Shaping a minibinder for ketosteroid isomerase

The binder covers a mostly helical patch of ketosteroid isomerase from Hyphomicrobiales, together with neighbouring loops and parts of strands. This surface is rich in aspartates, with arginines at one end and scattered nonpolar side chains.

Target sequence: MDLRRRLRDLCDAFNAHDIDLIMTYFAEDCILEMPRGQHPWGSRFEGKTKVREALASRFQGLPDVAYNNAEHFVDEASGTGISRWFLMGTSVNGTKTEVQGCDLYTFRNGKVIRKDSYWKIVE

The binder is an 84-residue miniprotein that meets the patch with its second and third helices.

Starting design: SKEVDRLEQLAEKASQDPEISSREAVQIIQGINKALVREGIAPDANSEEGKERRKRLKKALAKARKVLRKARAREEEEEERQEQ

All structures and binding effects described here are predicted by computation, and none is measured in a laboratory. Each variant is made from the working design, meaning the best so far, and is compared with it.

What does R65→L do to the strength of the complex?

Result: It is predicted to weaken it greatly. On the binder's third helix, R65 hydrogen-bonds to the backbone of target A16 and H17. A leucine side chain offers neither hydrogen bonds nor charge, which may explain the loss, but the variant cannot be placed reliably on the target, so its contacts are unknown.

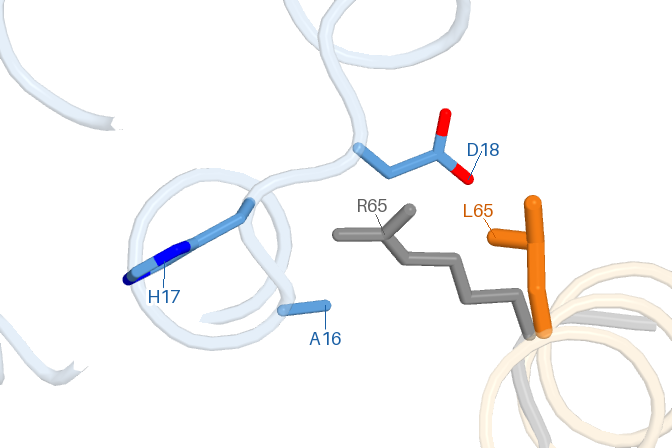
R65→L is overlaid on the earlier design's pose, with the old side chain gray, the new one orange, and target A16, H17 and D18 blue. Here and below, any dashes link polar atoms that lie close in one sampled model; the text follows the consensus of the predictions, so the two can differ.

Is Q30→V an upgrade?

Result: No, the prediction is more of a sidegrade. At this position on the binder's second helix, glutamine and valine both rest against target N15. The smaller side chain seems to do the same job, and Q30 stays.

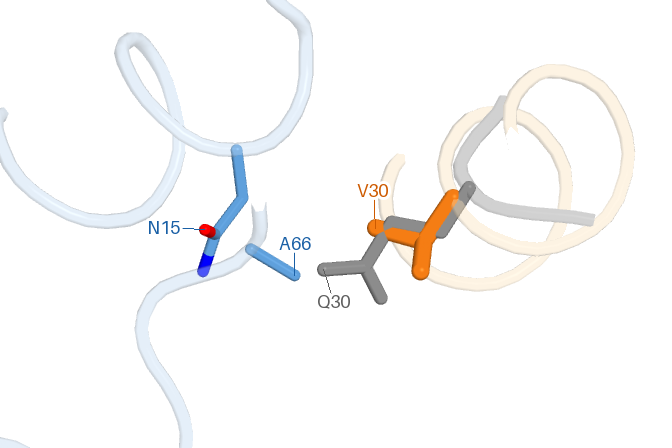
Q30→V is shown with target N15 and A66.

In the computational model, does Q30→I tighten or loosen the complex with the target?

Result: It loosens the modelled complex. Isoleucine keeps the contact with target N15 and also reaches target A66. The contacts do not explain why it fares worse when the similar valine is tolerated.

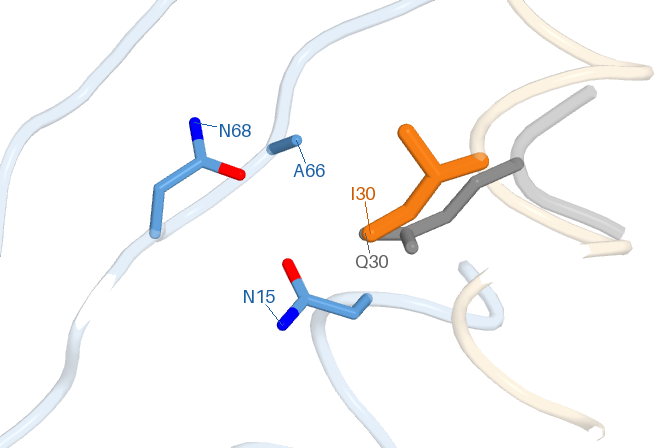
Q30→I is shown with target N15, A66 and N68.

How would Q30→R change the binder's engagement with the target?

Result: It is expected to weaken engagement. Arginine still lies against target N15 and adds a hydrogen bond to target N68, but binder R69 loses touch with target L21. Fitting in the longer side chain may cost more elsewhere than the new bond returns.

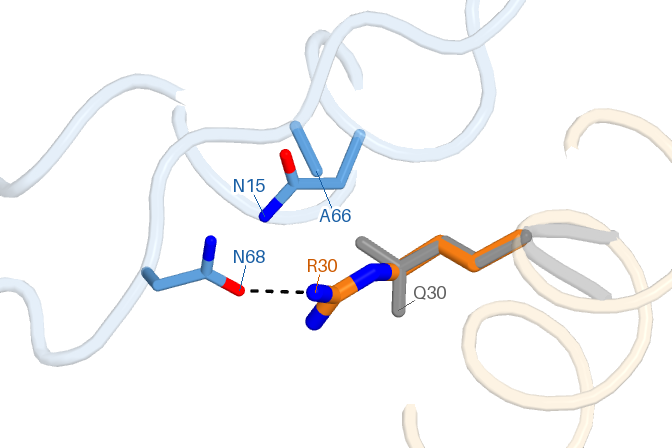
Q30→R appears beside target N15, A66 and N68.

What does A42→G do to the strength of the complex?

Result: It strengthens the predicted complex, and G42 joins the working design. The position lies in a binder loop, where neither residue makes lasting contact with the target, so contacts do not explain the gain. Glycine allows backbone angles that alanine disfavors, which might let the loop settle more comfortably.

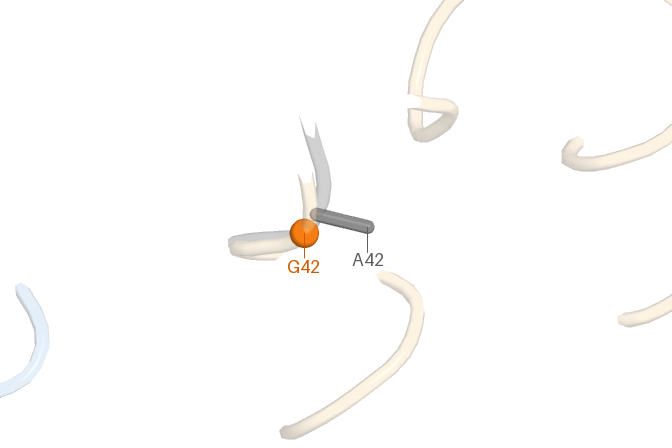
A42→G is shown with no target residue close enough to draw.

Is R72→L an upgrade?

Result: Yes, a predicted upgrade, and L72 is carried forward. On the binder's third helix, R72 forms a salt bridge with target D9 but also sits near the positive target R5. Leucine stays against D9, shedding both the bridge and the repulsion. Meanwhile binder S22 gains a hydrogen bond to target D12, and binder L68 settles against the same residue. A shorter, neutral side chain may let the helices seat better.

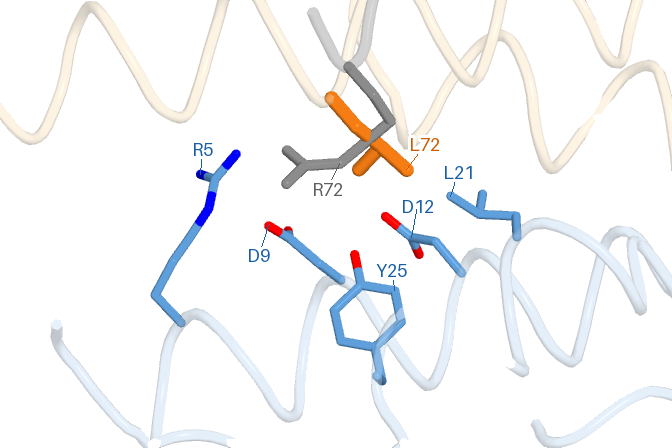
R72→L is shown among target R5, D9, D12, L21 and Y25.

In the computational model, does V26→A tighten or loosen the complex with the target?

Result: It loosens the modelled complex sharply. On the binder's second helix, V26 touches target D12 and N15, whereas alanine reaches only D12. Binder Q30 also loses the hydrogen bond it makes to target N15 in the working design, and binder E75 comes near the like-charged target D9. Valine's bulk probably helps hold this region in place.

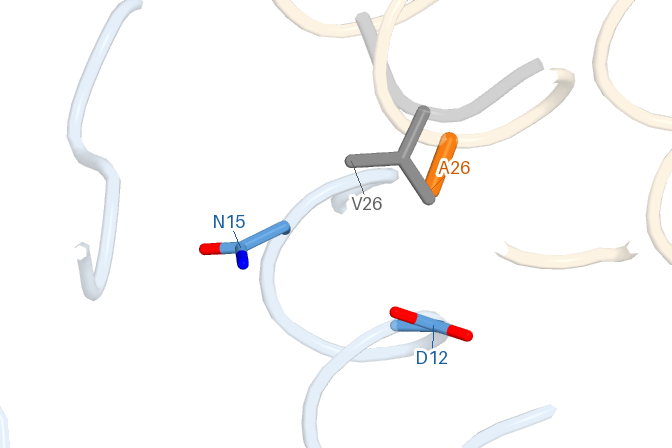
V26→A appears with target D12 and N15.

How would L68→S change the binder's engagement with the target?

Result: It weakens predicted engagement. L68, on the binder's third helix, leans on target D12, while the small, polar serine finds no lasting partner. Binder S22 also loses its hydrogen bond to D12. Binder R23 gains a salt bridge to D12 and binder R65 gains packing against target H17, but these apparently cannot make up the loss.

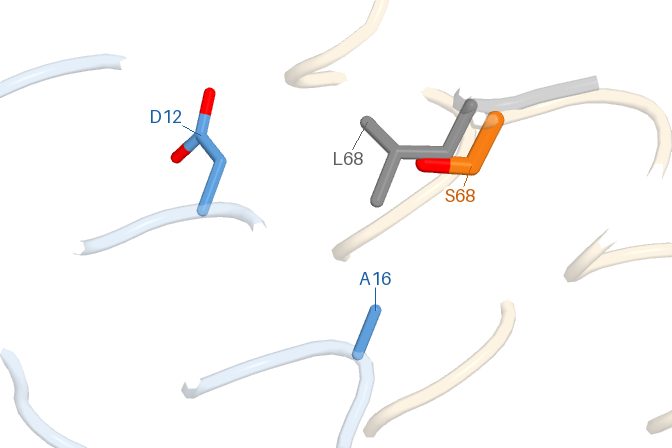
L68→S is shown with target D12 and A16.

What does I20→V do to the strength of the complex?

Result: Nothing notable is predicted, so I20 stays. Neither side chain holds a contact with the target from this binder loop. Elsewhere, binder R23 gains a salt bridge with target D12 and binder Q30 loses its hydrogen bond to target N15, changes that may offset each other.

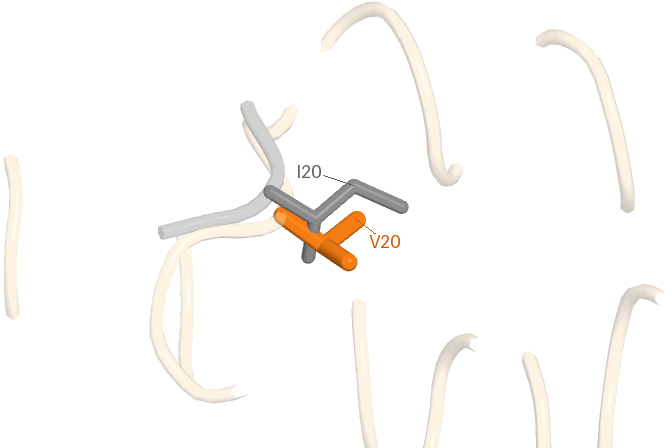
I20→V is shown with no target residue near enough to include.

Is E79→V an upgrade?

Result: No, it is computed to be a sidegrade, and E79 stays. On the binder's third helix, glutamate forms salt bridges with target R5 and R8, while valine keeps only the packing against R5. Charged groups give up favorable contact with water when they pair, which may be why these bridges are dispensable.

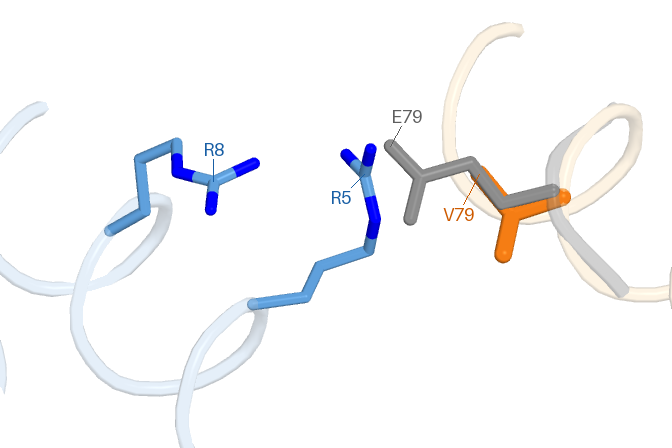
E79→V appears beside target R5 and R8.

In the computational model, does R69→E tighten or loosen the complex with the target?

Result: It loosens the modelled complex greatly. R69, on the binder's third helix, makes a salt bridge with target D18 and lies against target L21. Glutamate loses both and puts a negative charge beside D18. Binder V26 and Q30 also part from target N15, suggesting that the repulsion disturbs the second helix as well.

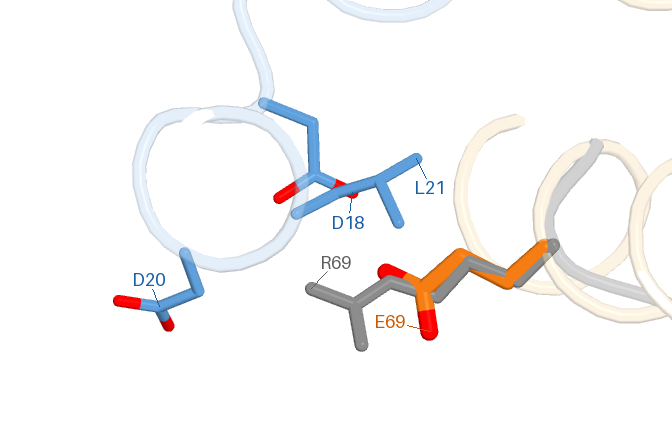
R69→E is shown with target D18, D20 and L21.

How would V37→N change the binder's engagement with the target?

Result: It leaves predicted engagement about the same, and V37 stays. On the binder's second helix, valine nestles against target P63, D64 and T90. Asparagine still touches P63 and D64 and hydrogen-bonds to D64 and the T90 backbone, while binder I41 meets target V92. A polar residue of similar size seems a fair exchange.

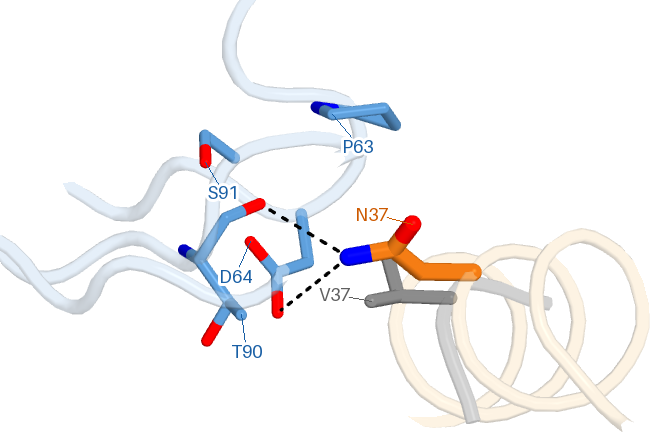
V37→N appears with target P63, D64, T90 and S91.

What does R65→K do to the strength of the complex?

Result: Nothing notable in the prediction, so R65 stays. Lysine only grazes target A16 and H17, without arginine's hydrogen bonds to their backbone, and binder V26 loses contact with target N15. Since lysine is tolerated and leucine is not, a positive charge near target D18 may matter more than those bonds.

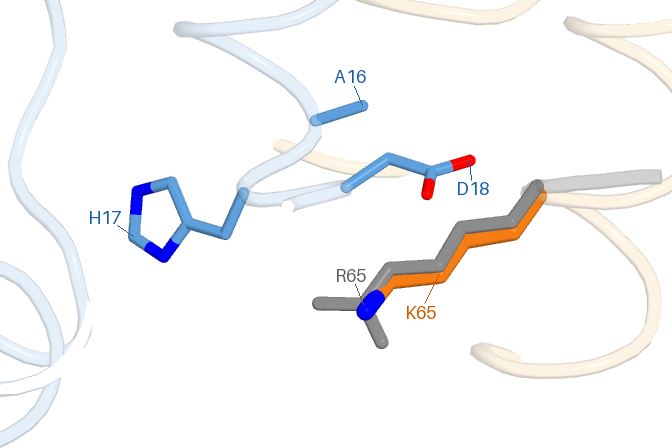
R65→K is shown with target A16, H17 and D18.

Is L72→K an upgrade?

Result: No, a large predicted downgrade. Where leucine simply touches target D9, lysine contacts and forms salt bridges with both D9 and D12. Binder I41 also reaches target V92. However, binder S22 loses its hydrogen bond to D12, and binder V26 and Q30 lose their respective packing and hydrogen bond with target N15. As with arginine, a long positive side chain here appears to unsettle its neighbours' contacts.

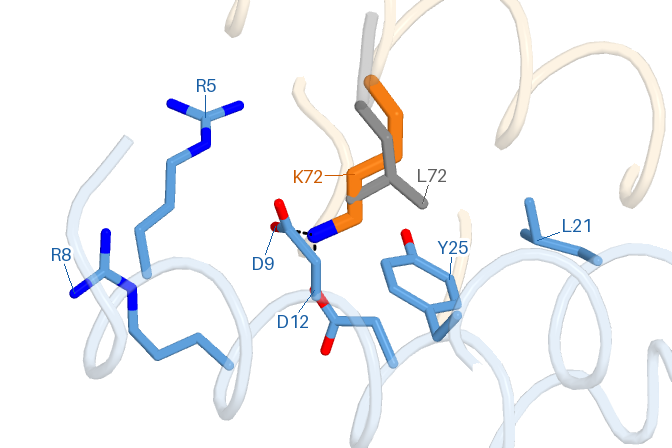
L72→K is shown among target R5, R8, D9, D12, L21 and Y25.

In the computational model, does N33→H tighten or loosen the complex with the target?

Result: It tightens the modelled complex, and H33 enters the working design. On the binder's second helix, asparagine touches only target D64, whereas histidine spans target A16, H17 and D64. Binder L72 also gains contact with target D12, and binder E80 forms a salt bridge with target R5. The ring's broader reach probably helps outweigh the loss of binder V26 and Q30 contacts with target N15.

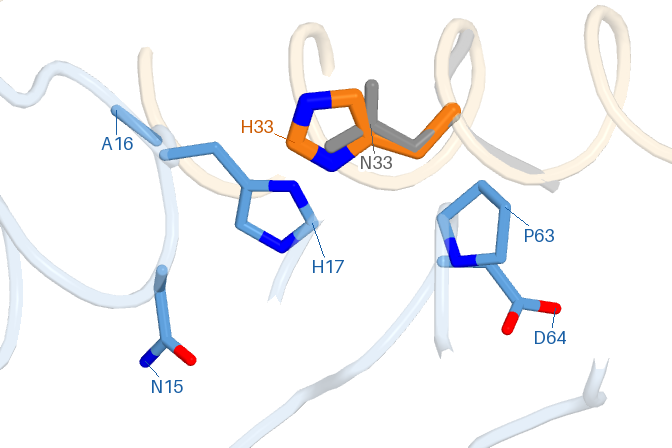
N33→H appears with target N15, A16, H17, P63 and D64.

How would I41→T change the binder's engagement with the target?

Result: It is expected to leave engagement essentially unchanged, and I41 stays. At the end of the binder's second helix, isoleucine just brushes target V92, and threonine makes no persistent contact, so there seems little to lose. Binder Q30 regains its hydrogen bond to target N15, while binder E80 loses its salt bridge with target R5.

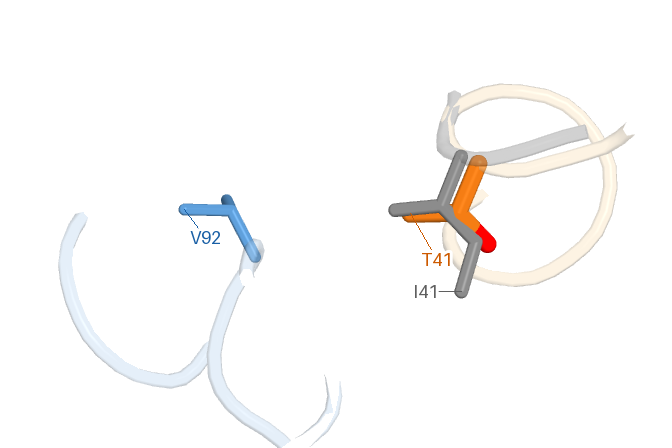
I41→T is shown with target V92.

What does V37→W do to the strength of the complex?

Result: It is predicted to weaken it. Tryptophan keeps valine's contacts with target P63 and T90 and hydrogen-bonds to the backbone of target T90 and S91, but it no longer touches target D64. Valine and asparagine both reach D64, so that loss, or the sheer bulk of the rings, may be responsible.

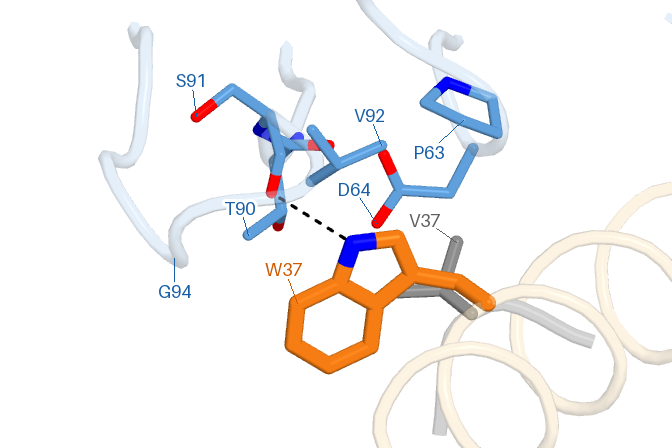
V37→W appears among target P63, D64, T90, S91, V92 and G94.

Is E83→R an upgrade?

Result: No, more of a sidegrade in the model, and E83 stays. Near the end of the binder's third helix, glutamate forms a salt bridge with target R5 but lies close to the negative target D2. Arginine pairs with D2 instead, and binder E80 loses its bridge to R5. With both charges on offer, the exchange seems roughly even.

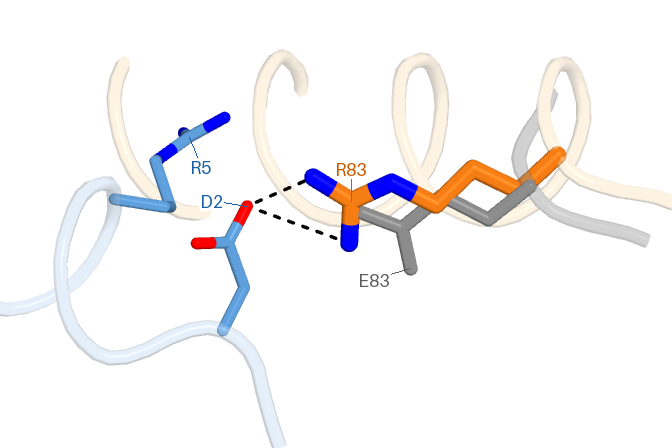
E83→R is shown with target D2 and R5.

The best design overall carries N33→H/A42→G/R72→L. It is predicted to bind far better than the starting design, and its interface is modelled with confidence.

Final design: SKEVDRLEQLAEKASQDPEISSREAVQIIQGIHKALVREGIGPDANSEEGKERRKRLKKALAKARKVLRKALAREEEEEERQEQ

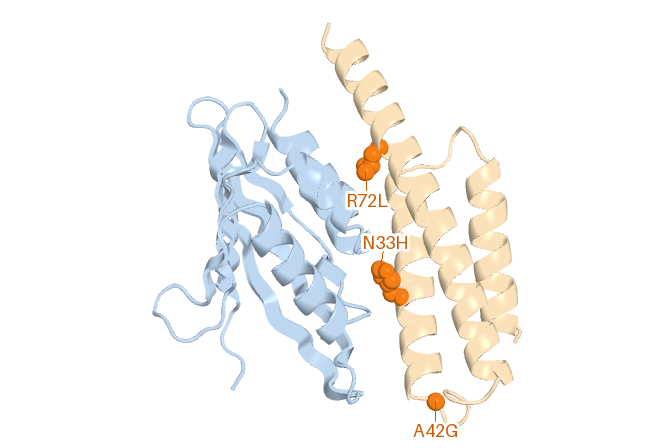
The whole final complex shows the target in pale blue and the binder in pale orange, with the side chains that differ from the start as orange spheres.

Along the binder's third helix, the predictions favor positive charge near target D18 and nonpolar packing over target D9 and D12. Binder position 65 accepts arginine or lysine, and R69 pairs with target D18 while covering target L21. Leucine is favored at binder positions 68 and 72, even though both face aspartates.

Along the binder's second helix, they favor side chains of fitting size: valine over alanine at 26, against target D12; histidine at 33, spanning target A16, H17 and D64; and a compact valine or asparagine at 37, by target P63, D64 and T90. Binder S22 and I29 also meet the target, though no variant tests them. Glycine is favored at binder loop position 42, while positions 20, 41, 79 and 83 tolerate the mutations tried.

In the binder, the predictions argue most strongly against leucine at 65, a negative glutamate at 69, lysine at 72 and alanine at 26. They also disfavor serine at 68, tryptophan at 37, and isoleucine or arginine at 30. On this surface an added salt bridge or hydrogen bond does not by itself improve predicted binding, so weigh each against the contacts it displaces.